The starting design was a nanobody directed at an ASCH domain-containing protein from the Terrabacteria group.

Target sequence: MVAINFKAQFADAVASGKKRQTIRKRSKKTPSPGQTLQLYTGQRTKSSRLLKEMTCLTVQDVVITDDSLIDELVLTLDGKRSLFTEARAIALADGFDSLASMRDFFKDLYGLPFEGVLIRW

Starting nanobody: QVQLQESGGGLVQAGGSLRLSCAASAASLSDYVMGWYRQAPGKERAAAAAALPNGTTFAADSVKGRFTISRDNAKNTVYLQMNSLKPEDTAVYYCAAFHLYRGLEYYWGQGTQVTVSS

Here is the predicted structure of the unmutated complex.
């Protein structure tokens, strides 16, 4: 079992099943395919609640880069560079309004380039 | 565009076995994960097993050792061998496909009912 916490802005989409993926830093707690995921919001607060239990489906390597030479976001999954439309679809599926909002979110929290995993359930 | 059609569901006694089949109609599935989801009454649809394009397979913890997924790329078909069936395995089983490198589209079959009686 692997616990994953979601910010309040994503909690409703996770609970409804609209959001079936998340992008995270790689860690000792990174799930493996087939493991049970416990999806929480408000973890480490009085408001902690379990949103869903789901099965981890895939875990893909992800790199998010802000390529200043071409002034575009570059997203790579398992070493494959995404087309713009694919990267935009990934951002929307992850619960962002746009590719730019996903870039800004990861840039502000972690800095770019960001290396991590795309977890789907 | 992927169209999926399941077959092989039915009624089976606890301890029994079933084999589900899913035929896919598509030009190419080379970058697609093929899998089986299930939805029991009053529960969420969740992955039971999946097969990656590279031949890697896995099953959910709840069915490991009992369910085996296999994939025949020549026939565009994925199979779920279900052994040692239990009443809690009763669900509608859906074949699913999604692209590893695209973020939005899961393709779903219509579902096939599996009922495990005690």
């Amino acid at each position: 079992m692997v616990a994953i916490n979601f910010k309040a802005q994503f909690a409703d989409a996770v609970a409804s099943g609209k959001k079936r993926q998340t992008i995270r830093k790689r860690s000792k707690k990174t799930p493996s395919p087939g493991q049970t995921l416990q999806l929480y919001t408000g973890q480490r607060t009085k408001s902690s609640r379990l949103l869903k239990e789901m099965t981890c489906l895939t875990v893909q390597d992800v790199v998010i880069t802000d390529d200043s030479l071409i002034d575009e976001l570059v997203l790579t999954l398992d070493g494959k560079r995404s087309l713009f439309t694919e990267a935009r679809a990934i951002a929307l599926a992850d619960g962002f309004d746009s590719l730019a909002s996903m870039r800004d979110f990861f840039k502000d929290l972690y800095g770019l380039p960001f290396e991590g995993v795309l977890i789907r359930w | 565009q992927v169209q999926l059609q399941e077959s092989g569901g039915g009624l089976v006694q606890a301890g029994g076995s079933l084999r589900l089949s899913c035929a896919a109609s598509a030009a190419s599935l080379s970058d697609y994960v093929m899998g089986w989801y299930r939805q029991a009454p009053g529960k969420e649809r969740a992955a039971a097993a999946a097969a990656l394009p590279n031949g890697t397979t896995f099953a959910a913890d709840s069915v490991k050792g009992r369910f085996t997924i296999s994939r025949d790329n020549a026939k565009n078909t994925v199979y779920l061998q279900m052994n040692s069936l239990k009443p809690e395995d009763t669900a509608v089983y859906y074949c699913a496909a999604f692209h590893l490198y695209r973020g939005l589209e899961y393709y779903w079959g219509q579902g096939t009912q599996v009922t495990v009686s005690s």

Numbering is sequential along each chain, rather than by an antibody scheme. All structures and effects on binding came from computation, not experiment.

The binder's CDR3 ran from Phe98, against target Leu57 and Arg120, to Leu104, against helical Ala89 and Ala93. In between, its backbone hydrogen-bonded to target Gln60 and Arg120, Tyr101 rested on target Leu77 and Lys80, and Arg102 formed a salt bridge with target Glu86. Outside CDR3, binder Asp31 and Glu44 paired with target Lys80 and Lys52, and Phe58 covered target Pro33 and Leu57. Each design below carried substitutions in the binder and was compared with the incumbent, the best design up to that point.

Alanine 50 to serine with phenylalanine 98 to arginine produced much looser predicted binding than the incumbent. No reliable pose emerged. Both original residues lay by target Leu57, Ala50 only grazing it. Arginine may have suited neither that hydrophobic surface nor the like charge of target Arg120, although the serine could also have contributed.

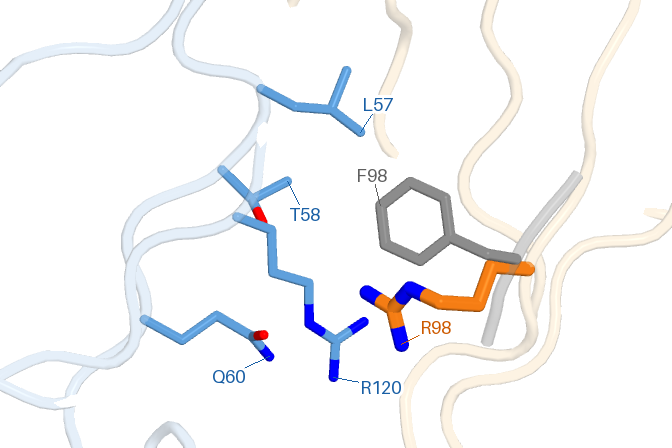
Phenylalanine 98 to arginine, overlaid on the earlier pose near target Leu57 and Arg120, with the old side chain gray, the new one orange and target residues blue. These views use one predicted model apiece and draw its polar contacts as dashes; the discussion ignores those that don't recur across predictions.

For arginine 102 to asparagine with leucine 104 to tryptophan, computed binding was essentially unaltered. Asn102 only brushed target Glu86, Trp104 kept target Ala89 but not Ala93, and binder Asp31 lost its salt bridge. Neither that ion pair nor Arg102's seemed essential.

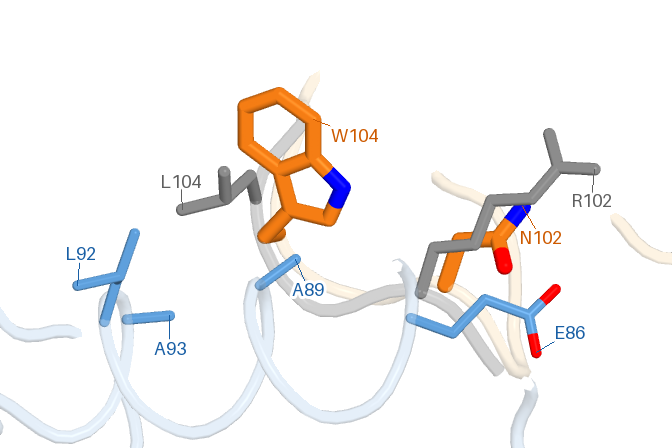
Arginine 102 to asparagine and leucine 104 to tryptophan, with target Glu86, Ala89 and Ala93.

Following aspartate 31 to glutamate and leucine 100 to phenylalanine, predicted binding was reduced. The complex could not be modelled with confidence. Both side chains had grown, one by target Lys80 and the other by Gln60, but the cause remained unclear.

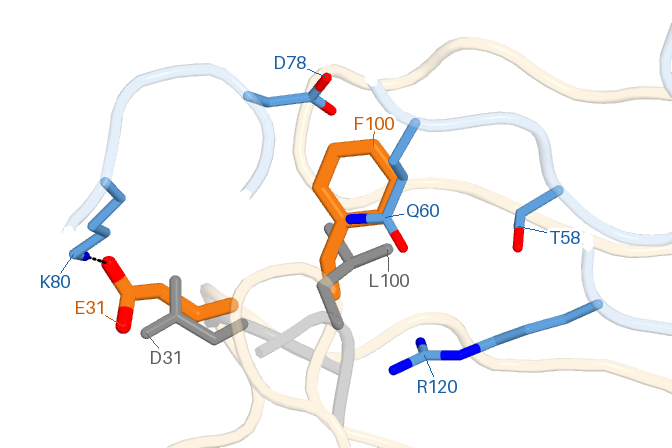
Aspartate 31 to glutamate and leucine 100 to phenylalanine, with target Gln60, Lys80 and Arg120.

Versus the incumbent, arginine 102 to lysine with leucine 104 to isoleucine was predicted to bind about equally well. Lys102 lay against target Glu86 without a salt bridge, while Ile104 kept target Ala93 and exchanged Ala89 for Gln21. The starting design remained the incumbent.

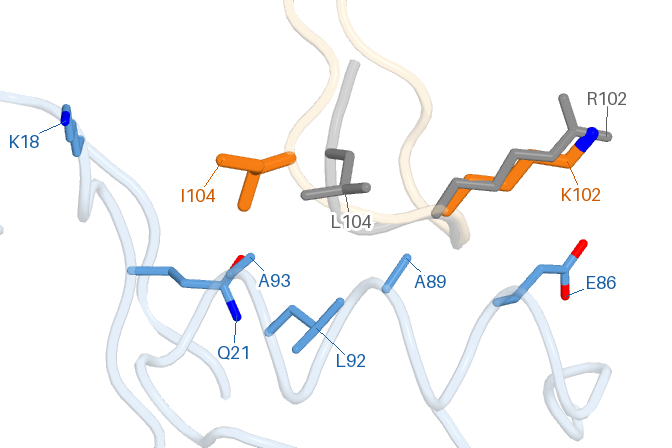
Arginine 102 to lysine and leucine 104 to isoleucine, with target Gln21, Glu86 and Ala93.

For tyrosine 101 to isoleucine with arginine 102 to isoleucine, the computed binding outlook was strongly negative. No dependable pose was found. Because Arg102 had proved replaceable, losing the ring against target Leu77 and Lys80 was a plausible cause, though adjacent β-branched residues might also have strained the loop.

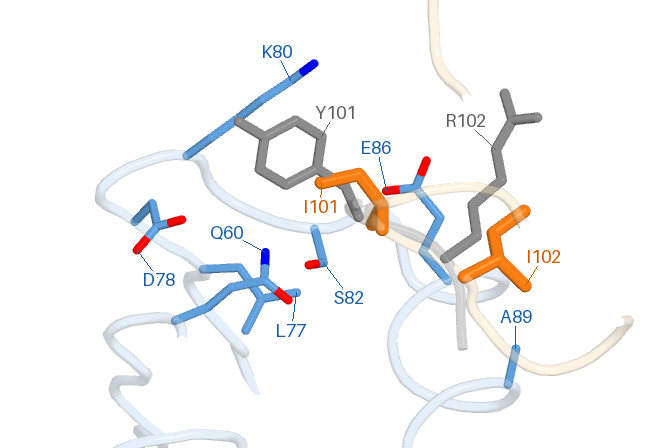
Tyrosine 101 and arginine 102 each to isoleucine, with target Leu77, Lys80 and Glu86.

Glycine 103 to serine with leucine 104 to methionine appeared to leave predicted affinity higher. Where glycine had only skimmed the surface, Ser103 hydrogen-bonded to target Gln21 and nestled against Ile90. Met104 retained only target Ala93, and binder Asp31 lost its salt bridge, so the small hydroxyl side chain was the likelier source of the gain. This design became the incumbent.

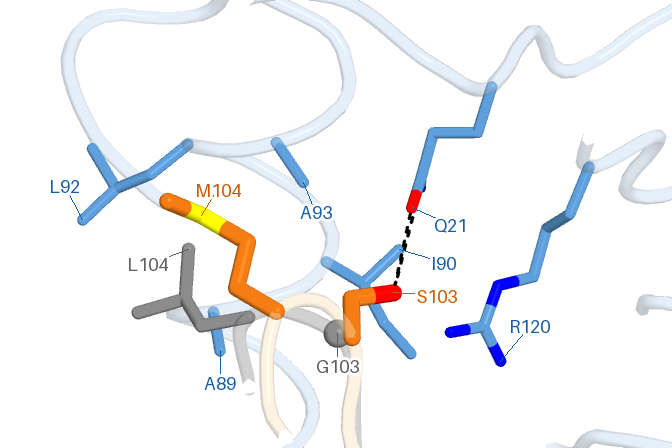
Glycine 103 to serine and leucine 104 to methionine, with target Gln21, Ile90 and Ala93.

Threonine 56 to isoleucine with serine 103 to glycine gave much looser modelled binding than the new incumbent. Binder position 56 made no lasting contact in either form, whereas glycine gave up the bond to target Gln21 and the fit against Ile90. This supported a role for Ser103, without excluding an indirect cost of Ile56.

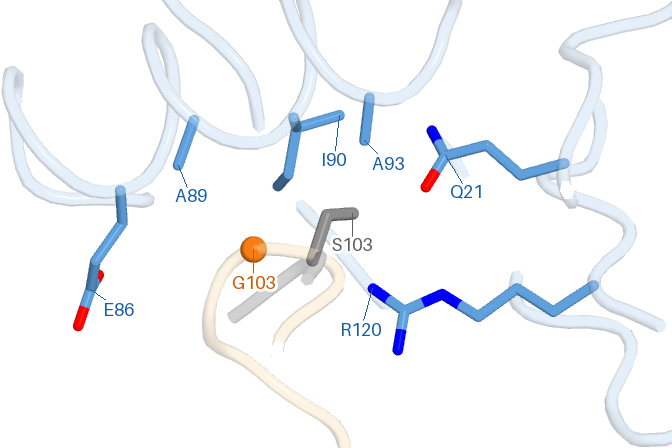
Serine 103 to glycine, with target Gln21 and Ile90.

Phenylalanine 98 to isoleucine with arginine 102 to tyrosine was computed to bind more tightly. Position 98 still met target Leu57, and position 102 still met Glu86, so the contacts did not explain the gain. Both substitutions were carried forward.

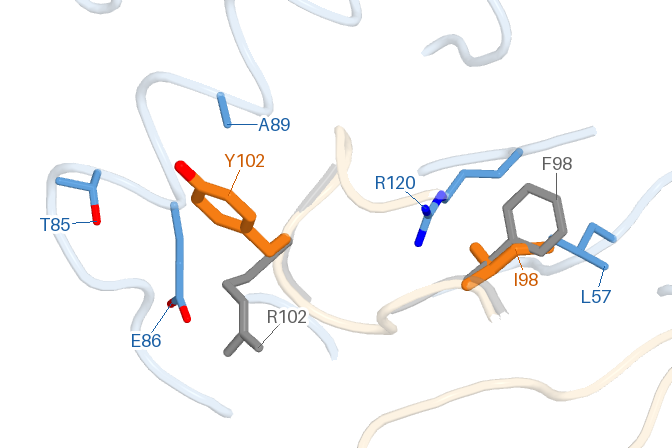
Phenylalanine 98 to isoleucine and arginine 102 to tyrosine, with target Leu57 and Glu86.

After serine 28 to asparagine and methionine 104 to leucine, predicted binding was enhanced. Position 28 had no persistent target contact before or after. Leu104 covered target Ala89 and Leu92 as well as Ala93, while binder Tyr101 gained target Leu77 and Tyr102 gained Thr85. Branched leucine probably fitted this nonpolar helix face better than flexible methionine. Both substitutions entered the incumbent.

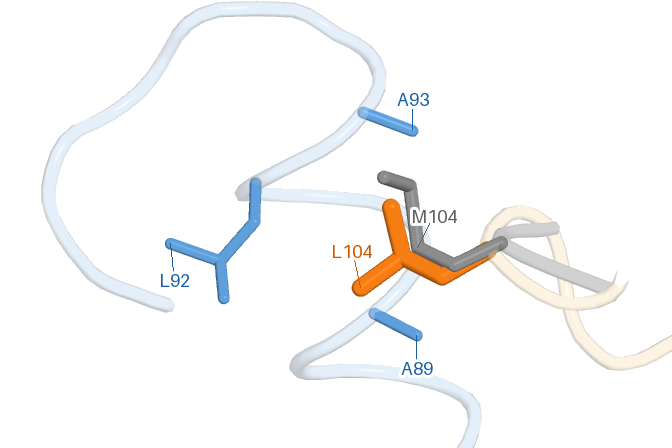
Methionine 104 to leucine, with target Ala89, Leu92 and Ala93.

Against that incumbent, phenylalanine 58 to leucine with tyrosine 101 to glutamate was expected to bind far worse. Leu58 kept target Pro33 and Leu57 but lost Gly34. Glu101 formed a salt bridge with target Lys80, yet left Leu77 and approached the like-charged Glu86. The backbone bonds from binder His99 to target Arg120 and from Leu100 to Gln60 also disappeared, suggesting that the loop had shifted.

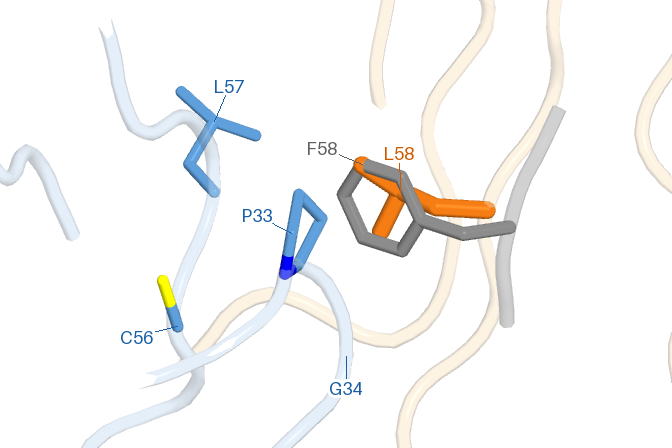
Phenylalanine 58 to leucine, with target Pro33, Gly34 and Leu57.

The predicted outlook for histidine 99 to glutamine with serine 103 to asparagine was markedly negative. Gln99 preserved the backbone bond to target Arg120, but Asn103 lost target Gln21 and Ile90, and binder Tyr102 and Leu104 both left Ala89. The larger amide may not have fitted serine's niche.

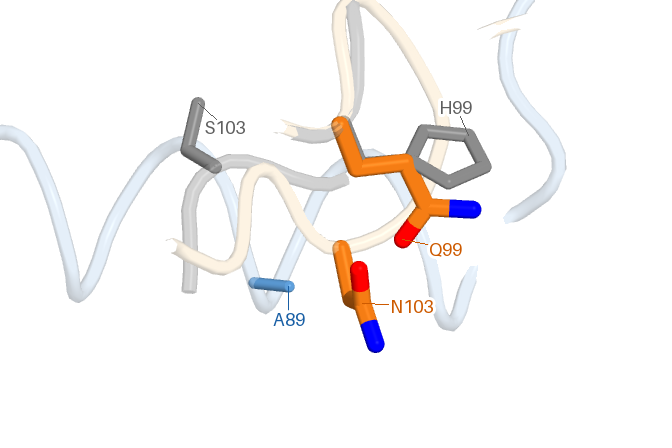
Histidine 99 to glutamine and serine 103 to asparagine, with the earlier binder overlaid on the new pose by target Ala89.

Serine 103 to threonine with tyrosine 106 to glycine seemed to lower computed affinity. Thr103 stayed on target Ile90 but hydrogen-bonded to Glu86 instead of Gln21. Gly106 forfeited the tyrosine's contact with target Arg20 and its hydrogen bond to Arg120. Either change could have been responsible.

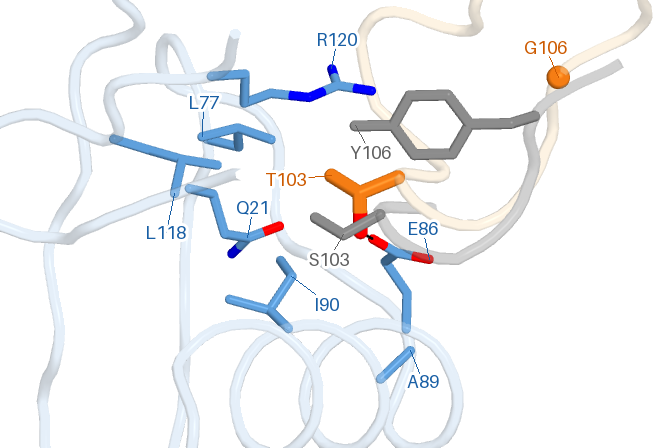
Serine 103 to threonine and tyrosine 106 to glycine, with target Gln21, Glu86, Ile90 and Arg120.

Compared with the incumbent, tyrosine 102 to lysine with leucine 104 to phenylalanine produced looser predicted binding. Lys102 kept target Glu86 but lost Thr85 and Ala89. Phe104 moved to target Leu77, Ile90, Leu118 and Arg120, and binder Ser103 lost its bond to Gln21. The new hydrophobic contacts apparently did not repay the rearrangement.

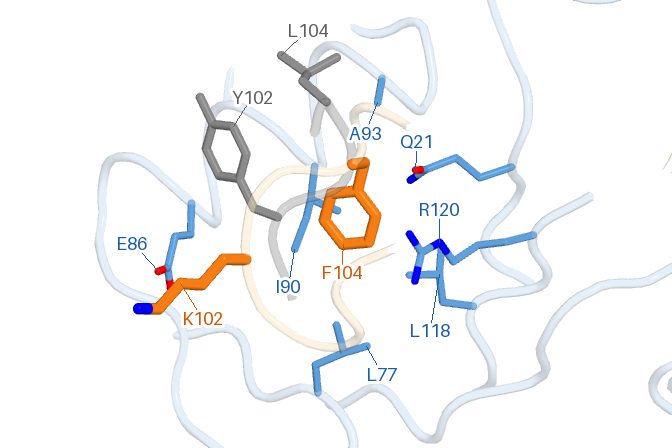
Tyrosine 102 to lysine and leucine 104 to phenylalanine, with target Leu77, Glu86, Ile90 and Leu118.

Much weaker binding was computed for tyrosine 101 to methionine with tyrosine 106 to valine. Met101 kept target Leu77 but traded Lys80 for Ser82 and Glu86, and Val106 no longer held target Arg20 or Arg120. Binder Ile98 and His99 also lost their contacts. Aromatic rings, which lie well along lysine and arginine side chains, may have mattered at either position.

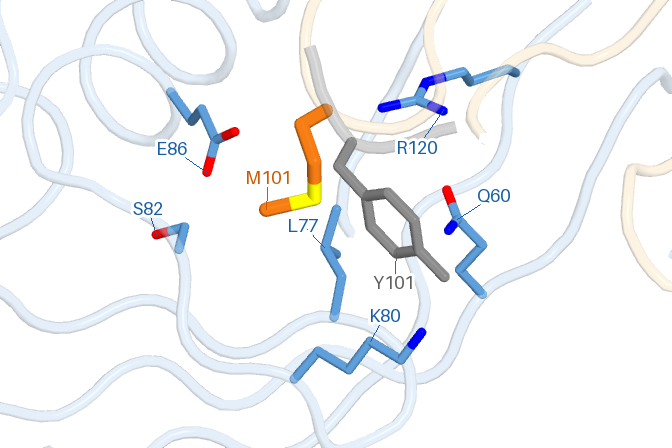
Tyrosine 101 to methionine, with target Leu77, Lys80, Ser82 and Glu86.

Following leucine 100 to phenylalanine and serine 103 to alanine, modelled binding was reduced. Phe100 kept the backbone bond to target Gln60, lay against that residue and added a bond to Arg120. Ala103 made only glancing contacts and could not hydrogen-bond to target Gln21, again suggesting that the hydroxyl mattered, although Phe100 may have shared the cost.

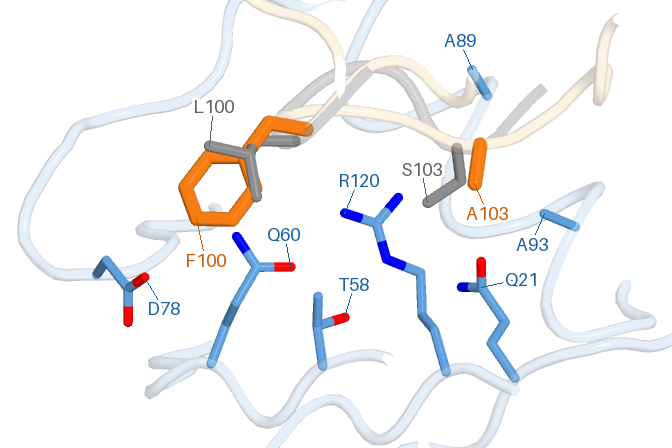
Leucine 100 to phenylalanine and serine 103 to alanine, with target Gln21, Gln60 and Arg120.

Versus the incumbent, leucine 100 to proline with serine 103 to aspartate was predicted to bind much worse. No credible pose resulted. Proline would constrain the backbone that had bonded to target Gln60, and aspartate would put a charge beside target Ile90. Either might have disrupted the loop.

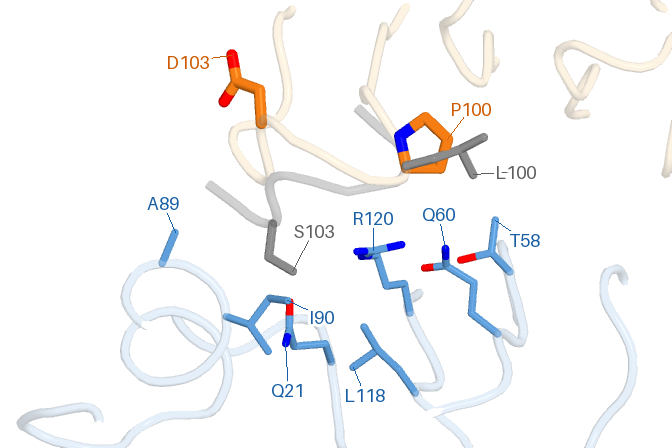
Leucine 100 to proline and serine 103 to aspartate, with target Gln21, Gln60 and Ile90.

For leucine 100 to phenylalanine with leucine 104 to phenylalanine, the modelled outlook was sharply negative. Phe100 added contacts with target Thr58 and Arg120, but Phe104 kept only target Ala89, losing Leu92 and Ala93. Binder Tyr101 left target Leu77, and Tyr102 left Thr85 and Ala89, so the added bulk may have unseated the loop.

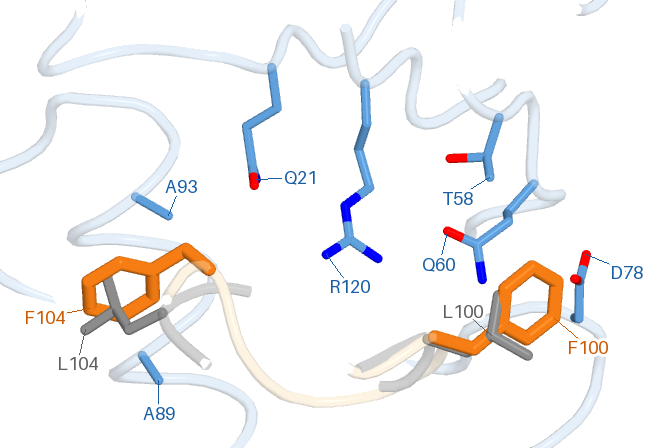
Leucines 100 and 104 each to phenylalanine, with target Thr58, Gln60, Ala89 and Ala93.

The best design overall combined serine 28 to asparagine, phenylalanine 98 to isoleucine, arginine 102 to tyrosine and glycine 103 to serine, with Leu104 restored. It had a confidently modelled interface and was predicted to bind far better than the start.

Final nanobody: QVQLQESGGGLVQAGGSLRLSCAASAANLSDYVMGWYRQAPGKERAAAAAALPNGTTFAADSVKGRFTISRDNAKNTVYLQMNSLKPEDTAVYYCAAIHLYYSLEYYWGQGTQVTVSS

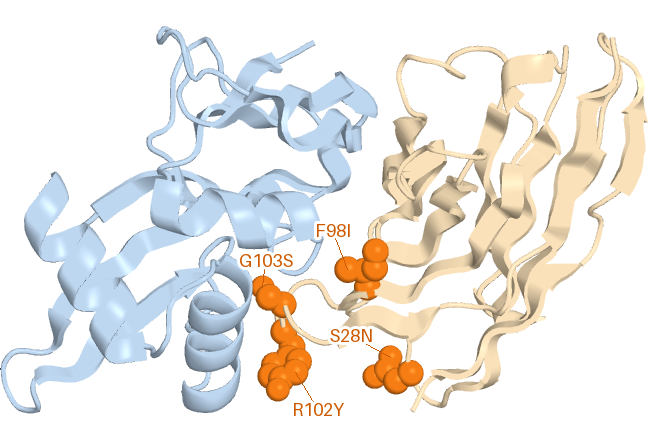
The final complex, with the target pale blue, the binder pale orange and side chains that differ from the start as orange spheres.

Substitutions were always paired, so individual preferences remained inferences. The predictions favored a CDR3 with a small hydroxyl side chain, Ser103, bonded to target Gln21 beside Ile90, flanked by Tyr102 and Leu104 on the target helix from Thr85 to Ala93. They also favored hydrophobic Ile98 on target Leu57, Tyr101 on Leu77 and Lys80, Tyr106 on Arg20 and Arg120, and backbone bonds from His99 and Leu100 to Arg120 and Gln60. Outside CDR3, binder Phe58 stayed on target Pro33, Gly34 and Leu57, while framework Glu44, Ala47 and Asp61 held target Lys52, Thr55 and Gly34, respectively.

The predictions argued against replacing Ser103, Tyr101 or Tyr106, and against arginine at binder position 98, proline at 100 or phenylalanine at 100 or 104. They favored close packing and well-placed hydrogen bonds over salt bridges from the binder's loops to target Lys80 or Glu86.